# Reading a minibinder's interface with diadenosine hexaphosphate hydrolase

The target was diadenosine hexaphosphate hydrolase from Alphaproteobacteria.

Target sequence: MPEQSKTTMNQLFPQTAPGAVDADAVLPRRQVAALCWRKHKGRKEVLLITSRDTGRWVVPKGWPIEGLTAAQSALQEAWEEAGVRADADKARFIGRFVYHKGLRDGRTLPVEAELYKVRLRDDEMRDRFPEARERRRLWVTPRKAAKLVDEPELQDILRRF

Starting binder sequence: MTEEEKIVERVIRKNLPDLDMSLYRIVLKIRGDRIYAVFYRPNGSLHLVAVIRKRDENLIAAYTRIIER

Every structure and binding effect described here was predicted by computation, not measured.

## The fourth strand and the charged patch beside it

The first mutant made two replacements in the binder's fourth strand, I60→L/Y63→M. I60 had rested against target V98 and E153, while Y63 had hydrogen-bonded to the backbone of target V26 and lain against target P28 and P110. One would have expected this variant to bind more weakly than the starting design, which remained the running best. It could not be placed reliably on the target. Methionine lacks tyrosine's ring and hydroxyl, a plausible cost, though I60→L may also have contributed.

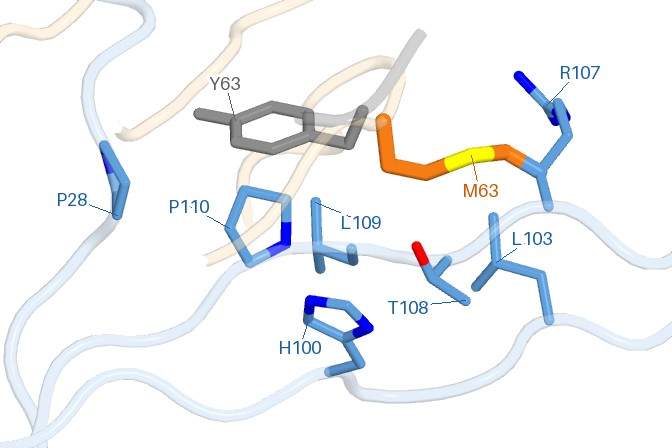
Y63→M near target P28, H100 and P110, with the old side chain gray, the new one orange and target residues blue. Here and below, any dashes link polar atoms that lie close in one sampled model; the text goes by what most predictions agree on, which may be fewer bonds.

In E5→Y/R34→E, the binder's helical E5 had touched target M9 and F13, and its second-strand R34 had formed salt bridges with target E112 and E153. Per the model, binding moved sharply downward relative to the running best. No dependable arrangement emerged. A glutamate facing those acidic residues would probably be repelled, but its effect was not separated from the new tyrosine's.

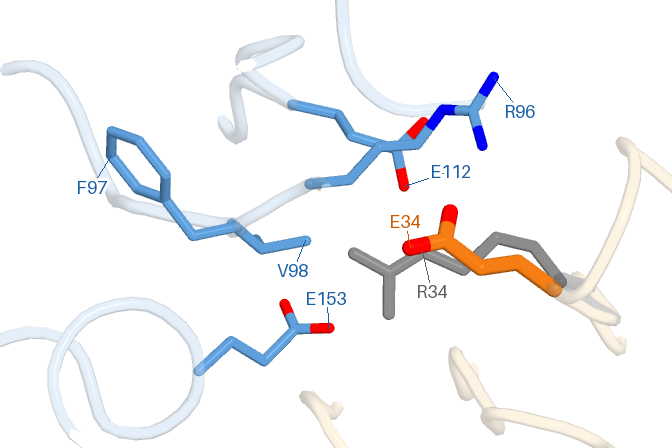
R34→E, overlaid on the earlier design's pose, near target R96, E112 and E153.

Y63→L alone replaced the tyrosine that had met target V26, P28 and P110. This form was predicted to grip the target less tightly than the running best. Its contacts were uncertain, but the result suggested that being hydrophobic was not enough here: leucine offers neither a hydrogen-bonding side chain nor a flat face for proline rings.

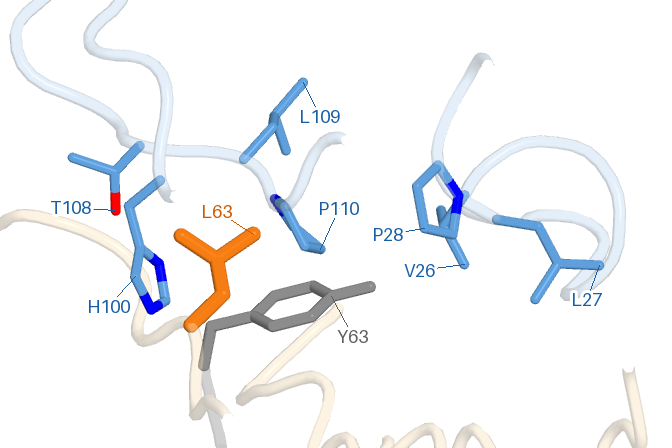
Y63→L beside target V26, P28 and P110.

A61→S changed a fourth-strand alanine that had only grazed target V98. One would have expected this variant to bind more tightly than the running best, and it was carried forward. S61 hydrogen-bonded to target H100, while binder V38 lost its contact with target A23 and binder R53 its salt bridge with target D156. The small hydroxyl probably helped by reaching a polar partner while adding little bulk.

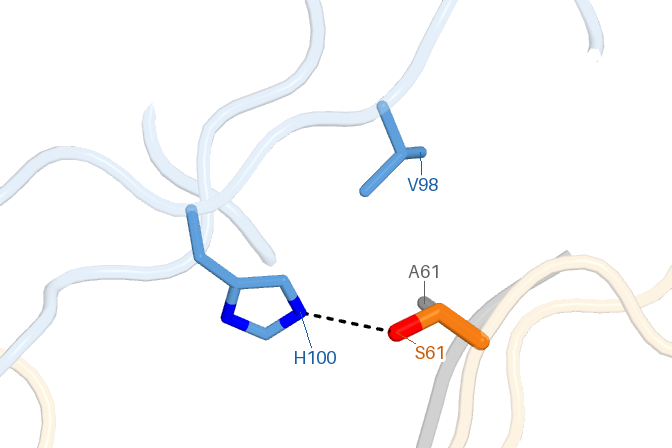
A61→S with target V98 and H100.

On that background, Y63→M removed a tyrosine that bonded to the backbone of target V26 and now touched target H100 as well as P28 and P110. Modelled binding fell far below that of the running best. The mutant had no trustworthy placement. Because this replacement came alone, it suggested that a flexible, sulfur-containing chain could not stand in for the rigid ring and its hydroxyl.

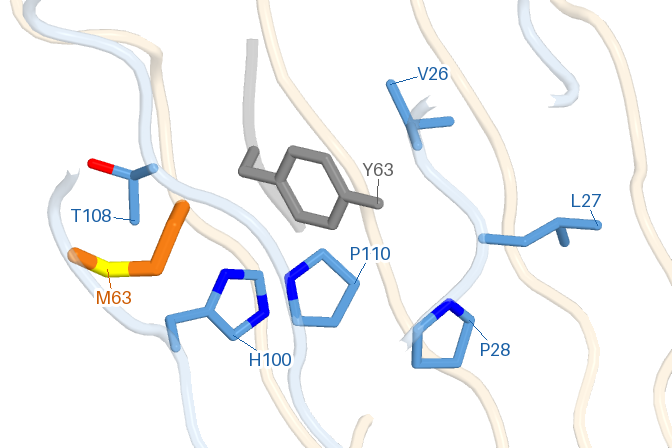
Y63→M among target V26, P28, H100 and P110.

## The first two strands and the target's N-terminal stretch

L28→Y/G44→D altered the binder's first-strand L28, which had no persistent target contact, and its loop residue G44, which brushed target G19, A20 and V21. This form was predicted to grip much less tightly than the running best. Its position on the target was unresolved, so contacts could not explain the loss. Tyrosine may have been too bulky, or the loop may have needed glycine's backbone freedom.

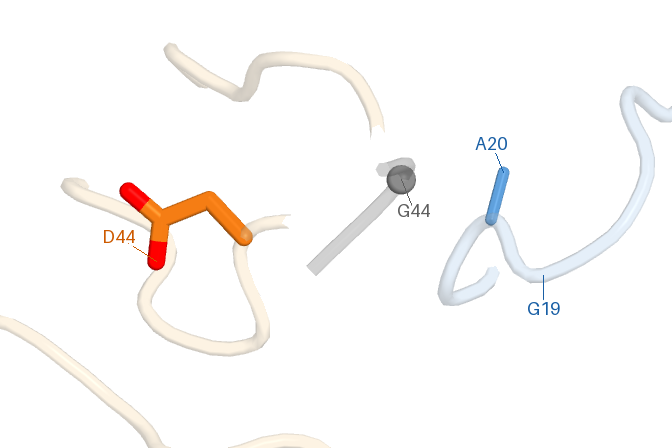
G44→D, overlaid on the earlier design's pose, near target G19 and A20.

L28→V/Y63→V changed that same leucine along with the tyrosine lying against target V26, P28, H100 and P110. One would have expected far weaker binding than with the running best. No reliable complex was obtained. Short, branched valine probably could not span tyrosine's site, consistent with the other replacements there, although L28→V may have added to the cost.

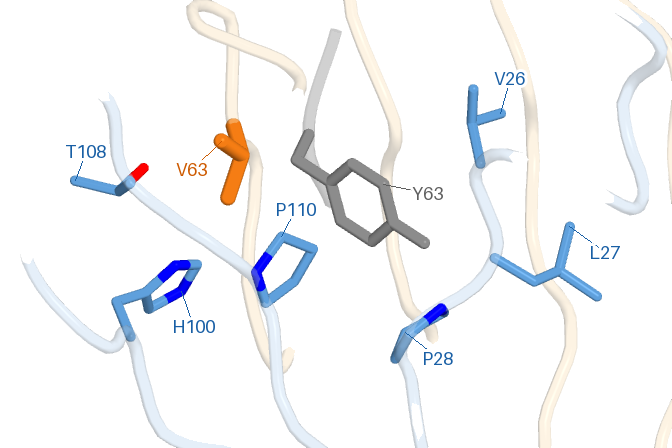
Y63→V near target V26, P28, H100 and P110.

L28→V/K29→I paired the same replacement of L28 with a change to its neighbor, a lysine that had touched target A23 and L27 and formed a salt bridge with target D24. Per the model, binding moved downward from the running best. The binder shifted, with V28 meeting target F13 and I29 keeping only target L27. Binder M1 and V8 also reached target F13, but binder Y40 lost its hydrogen bonds to the backbone of target V21 and A23. The lost polar interactions may have outweighed the added hydrophobic contact.

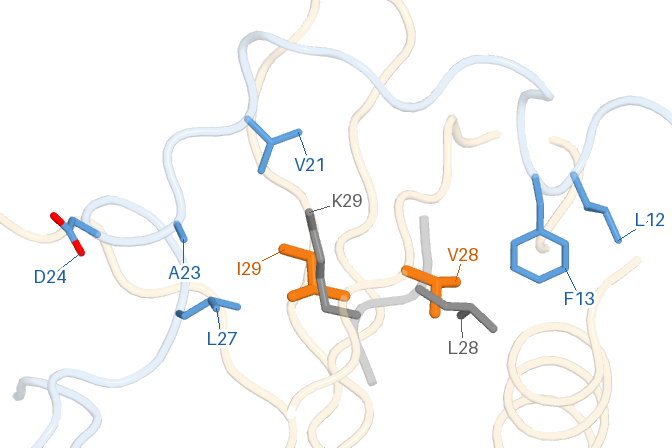
L28→V/K29→I with target F13, A23, D24 and L27.

K29→V/R65→P replaced that lysine, the partner of target A23, D24 and L27, and a loop arginine with no lasting target contact. This form was predicted to grip much more tightly and became the running best. In a shifted pose, V29 lay against target K6 and L27, and P65 against target V26. Binder E5 gained contact with target T7 and M9, including a hydrogen bond to T7, while binder Y40 stopped leaning on target V21.

Valine favors strands and proline stiffens loops, so either could have stabilized the new fit, and neither was tested alone. The lysine's salt bridge was evidently dispensable in this combination.

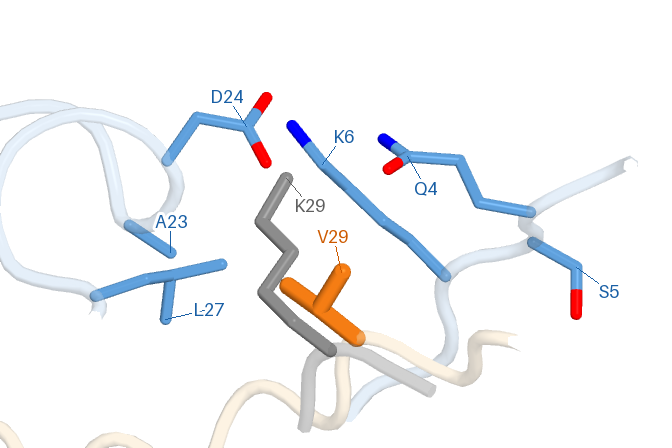
K29→V near target K6, A23, D24 and L27.

V38→L lengthened a second-strand side chain that had nestled against target A23 and V26. One would have expected this variant to bind far more weakly than the running best. L38 retained only target V26, the pose moved, and binder E5 lost its hold on target T7 and M9. The site probably lacked room for leucine, so a small addition disturbed distant contacts.

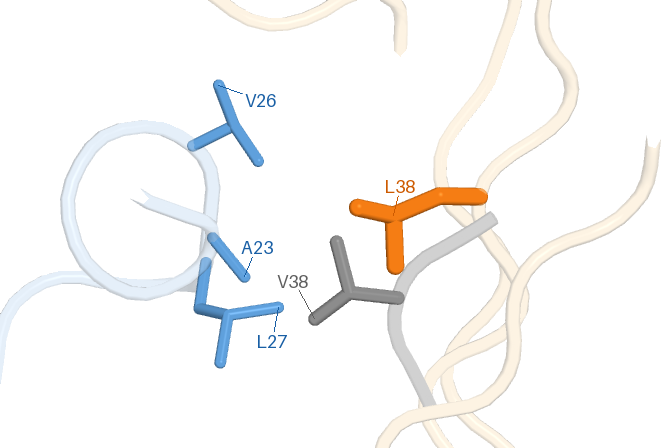
V38→L beside target A23, V26 and L27.

Next came L28→S/Y63→V. In the current pose, binder L28 shared a backbone hydrogen bond with target T7 and touched both T7 and M9, while binder Y63 met target V26, P28 and P110. Computed binding dropped steeply relative to the running best. The new contacts could not be assigned with confidence. Serine could in principle keep the backbone bond but would offer little hydrophobic surface, and losing the tyrosine might alone have explained the drop.

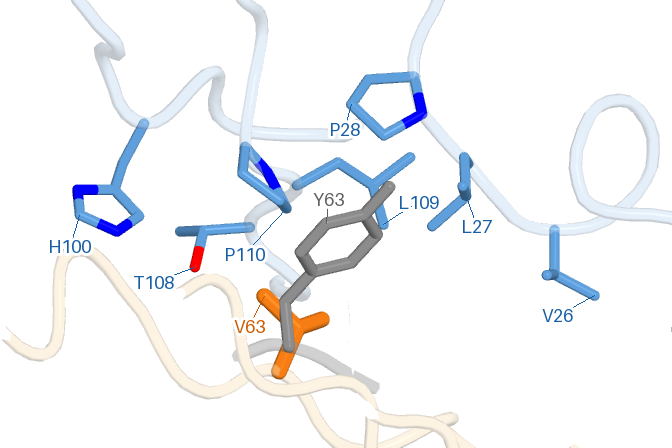
Y63→V with target V26, P28 and P110.

## The loops, the helix and the neighboring sheet

N43→D/L46→V altered the binder's loop after the second strand, where N43 had skimmed target A17 and L46 had contacted target V21 and V26. This form was predicted to grip more tightly than the running best, and both replacements were kept. The new residues had the same partners as the old. However, binder G44 gained a backbone hydrogen bond with target V21, binder Y40 settled against V21 again, and binder I26 reached target M9. Binder E5 let go of target T7, and binder M21 of target M9. The loop may have seated more snugly, though neither replacement could be credited alone.

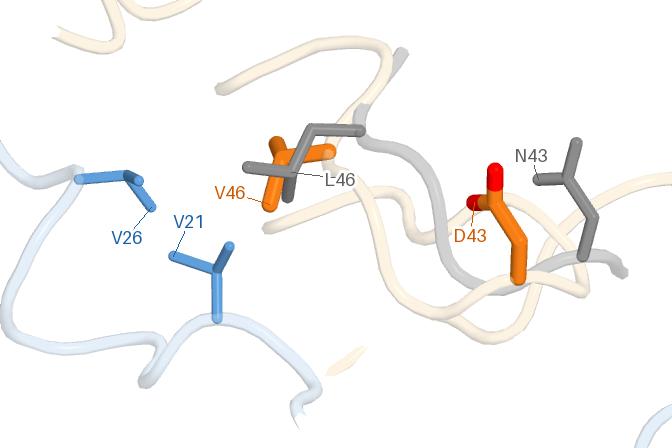
N43→D/L46→V with target V21 and V26.

In R31→K/Y63→M, binder R31 had touched and hydrogen-bonded to target Q4 and formed a salt bridge with target D24. Binder Y63 still engaged target V26, P28, H100 and P110. One would have expected much weaker binding than with the running best. No convincing placement was found. Lysine preserves the positive charge, and Y63→M had been very costly alone, so the missing tyrosine was the likelier cause.

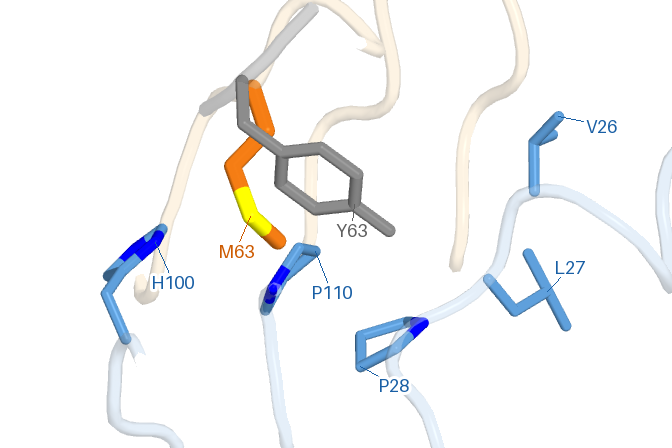
Y63→M, overlaid on the earlier design's pose, near target V26, P28, H100 and P110.

L23→M/Y40→S changed a loop leucine in glancing contact with target N10 and F13, and a second-strand tyrosine that leaned on target V21 and hydrogen-bonded to the backbone of V21 and A23. Per the model, binding moved far downward from the running best. Neither new residue held a steady contact. Binder V8 also lost target M9, binder R25 lost target T8, and binder R31 lost its hydrogen bond to target Q4. Serine's hydroxyl probably could not reach as far as tyrosine's, although the two replacements were not separated.

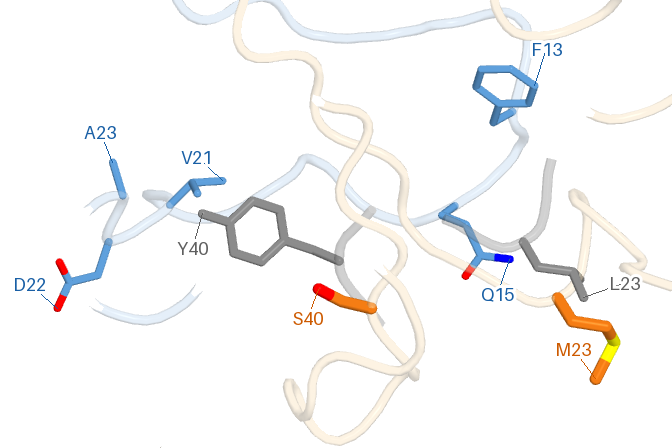
L23→M/Y40→S with target F13, V21 and A23.

S22→I/D43→V replaced two binder loop residues: S22, whose backbone hydrogen-bonded to target N10, and D43, which just reached target A17. This form was predicted to grip less tightly than the running best. I22 contacted target L12 instead, and V43 stayed at the fringe of A17. Binder M21 and R25 gained target M9 and T16, respectively, but target V21 lost its packing against binder Y40 and its backbone bond with binder G44. These branched hydrophobic residues may have disfavored the loop shapes that supported hydrogen bonding.

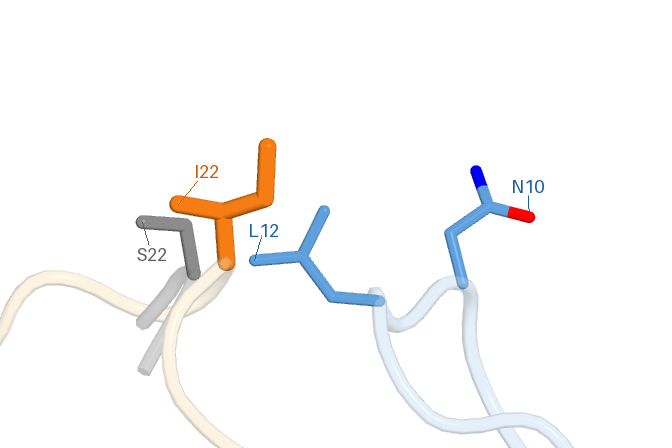
S22→I beside target N10 and L12.

E5→K/V49→I changed the binder's helical glutamate, which touched target M9, and a third-strand valine resting on target V26. One would have expected this variant to bind far more weakly than the running best. The pose shifted, leaving K5 without a stable partner while I49 stayed on V26. Binder I66 gained target L109, but binder V8 lost target M9, binder R25 lost target T8, and binder I26 lost its backbone bond with M9. Either the charge reversal or extra bulk against V26 could have loosened the strand pairing.

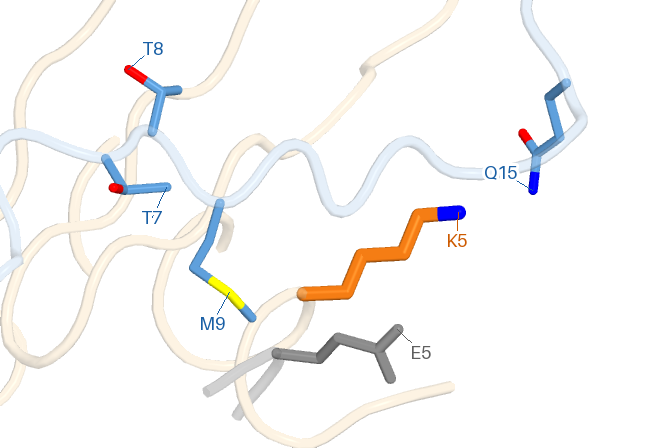
E5→K near target T7, T8 and M9.

## The whole interface

The best design overall carried K29→V/N43→D/L46→V/A61→S/R65→P. It was predicted to bind far more tightly than the start, through a confidently modelled interface.

Final binder sequence: MTEEEKIVERVIRKNLPDLDMSLYRIVLVIRGDRIYAVFYRPDGSVHLVAVIRKRDENLISAYTPIIER

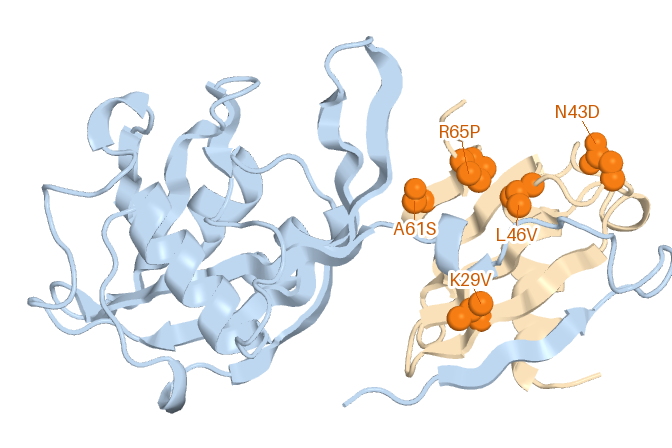
The final complex, with the target pale blue, the binder pale orange and side chains that differ from the start as orange spheres.

The predictions favored a binder whose first strand paired with the target's N-terminal strand, through backbone bonds from binder I26, L28 and I30 to target M9, T7 and S5. They favored compact hydrophobic side chains nearby, with binder V29 on target L27 and binder V38, V46, V49 and P65 around target V26. Of these, only position 38 was tested alone.

The clearest side-chain preference was for tyrosine at binder position 63, lying against target prolines while bonding to the target backbone. Serine at 61 suited target H100. On less direct evidence, the predictions also favored tyrosine at 40 to reach the backbone of target V21 and A23, and arginine at 34 facing target E112 and E153. They argued against aliphatic substitutes or methionine at 63 and extra bulk at 38. More tentatively, they disfavored negative charge at 34, a short side chain at 40, and loop replacements that traded backbone hydrogen bonds for hydrophobic contact.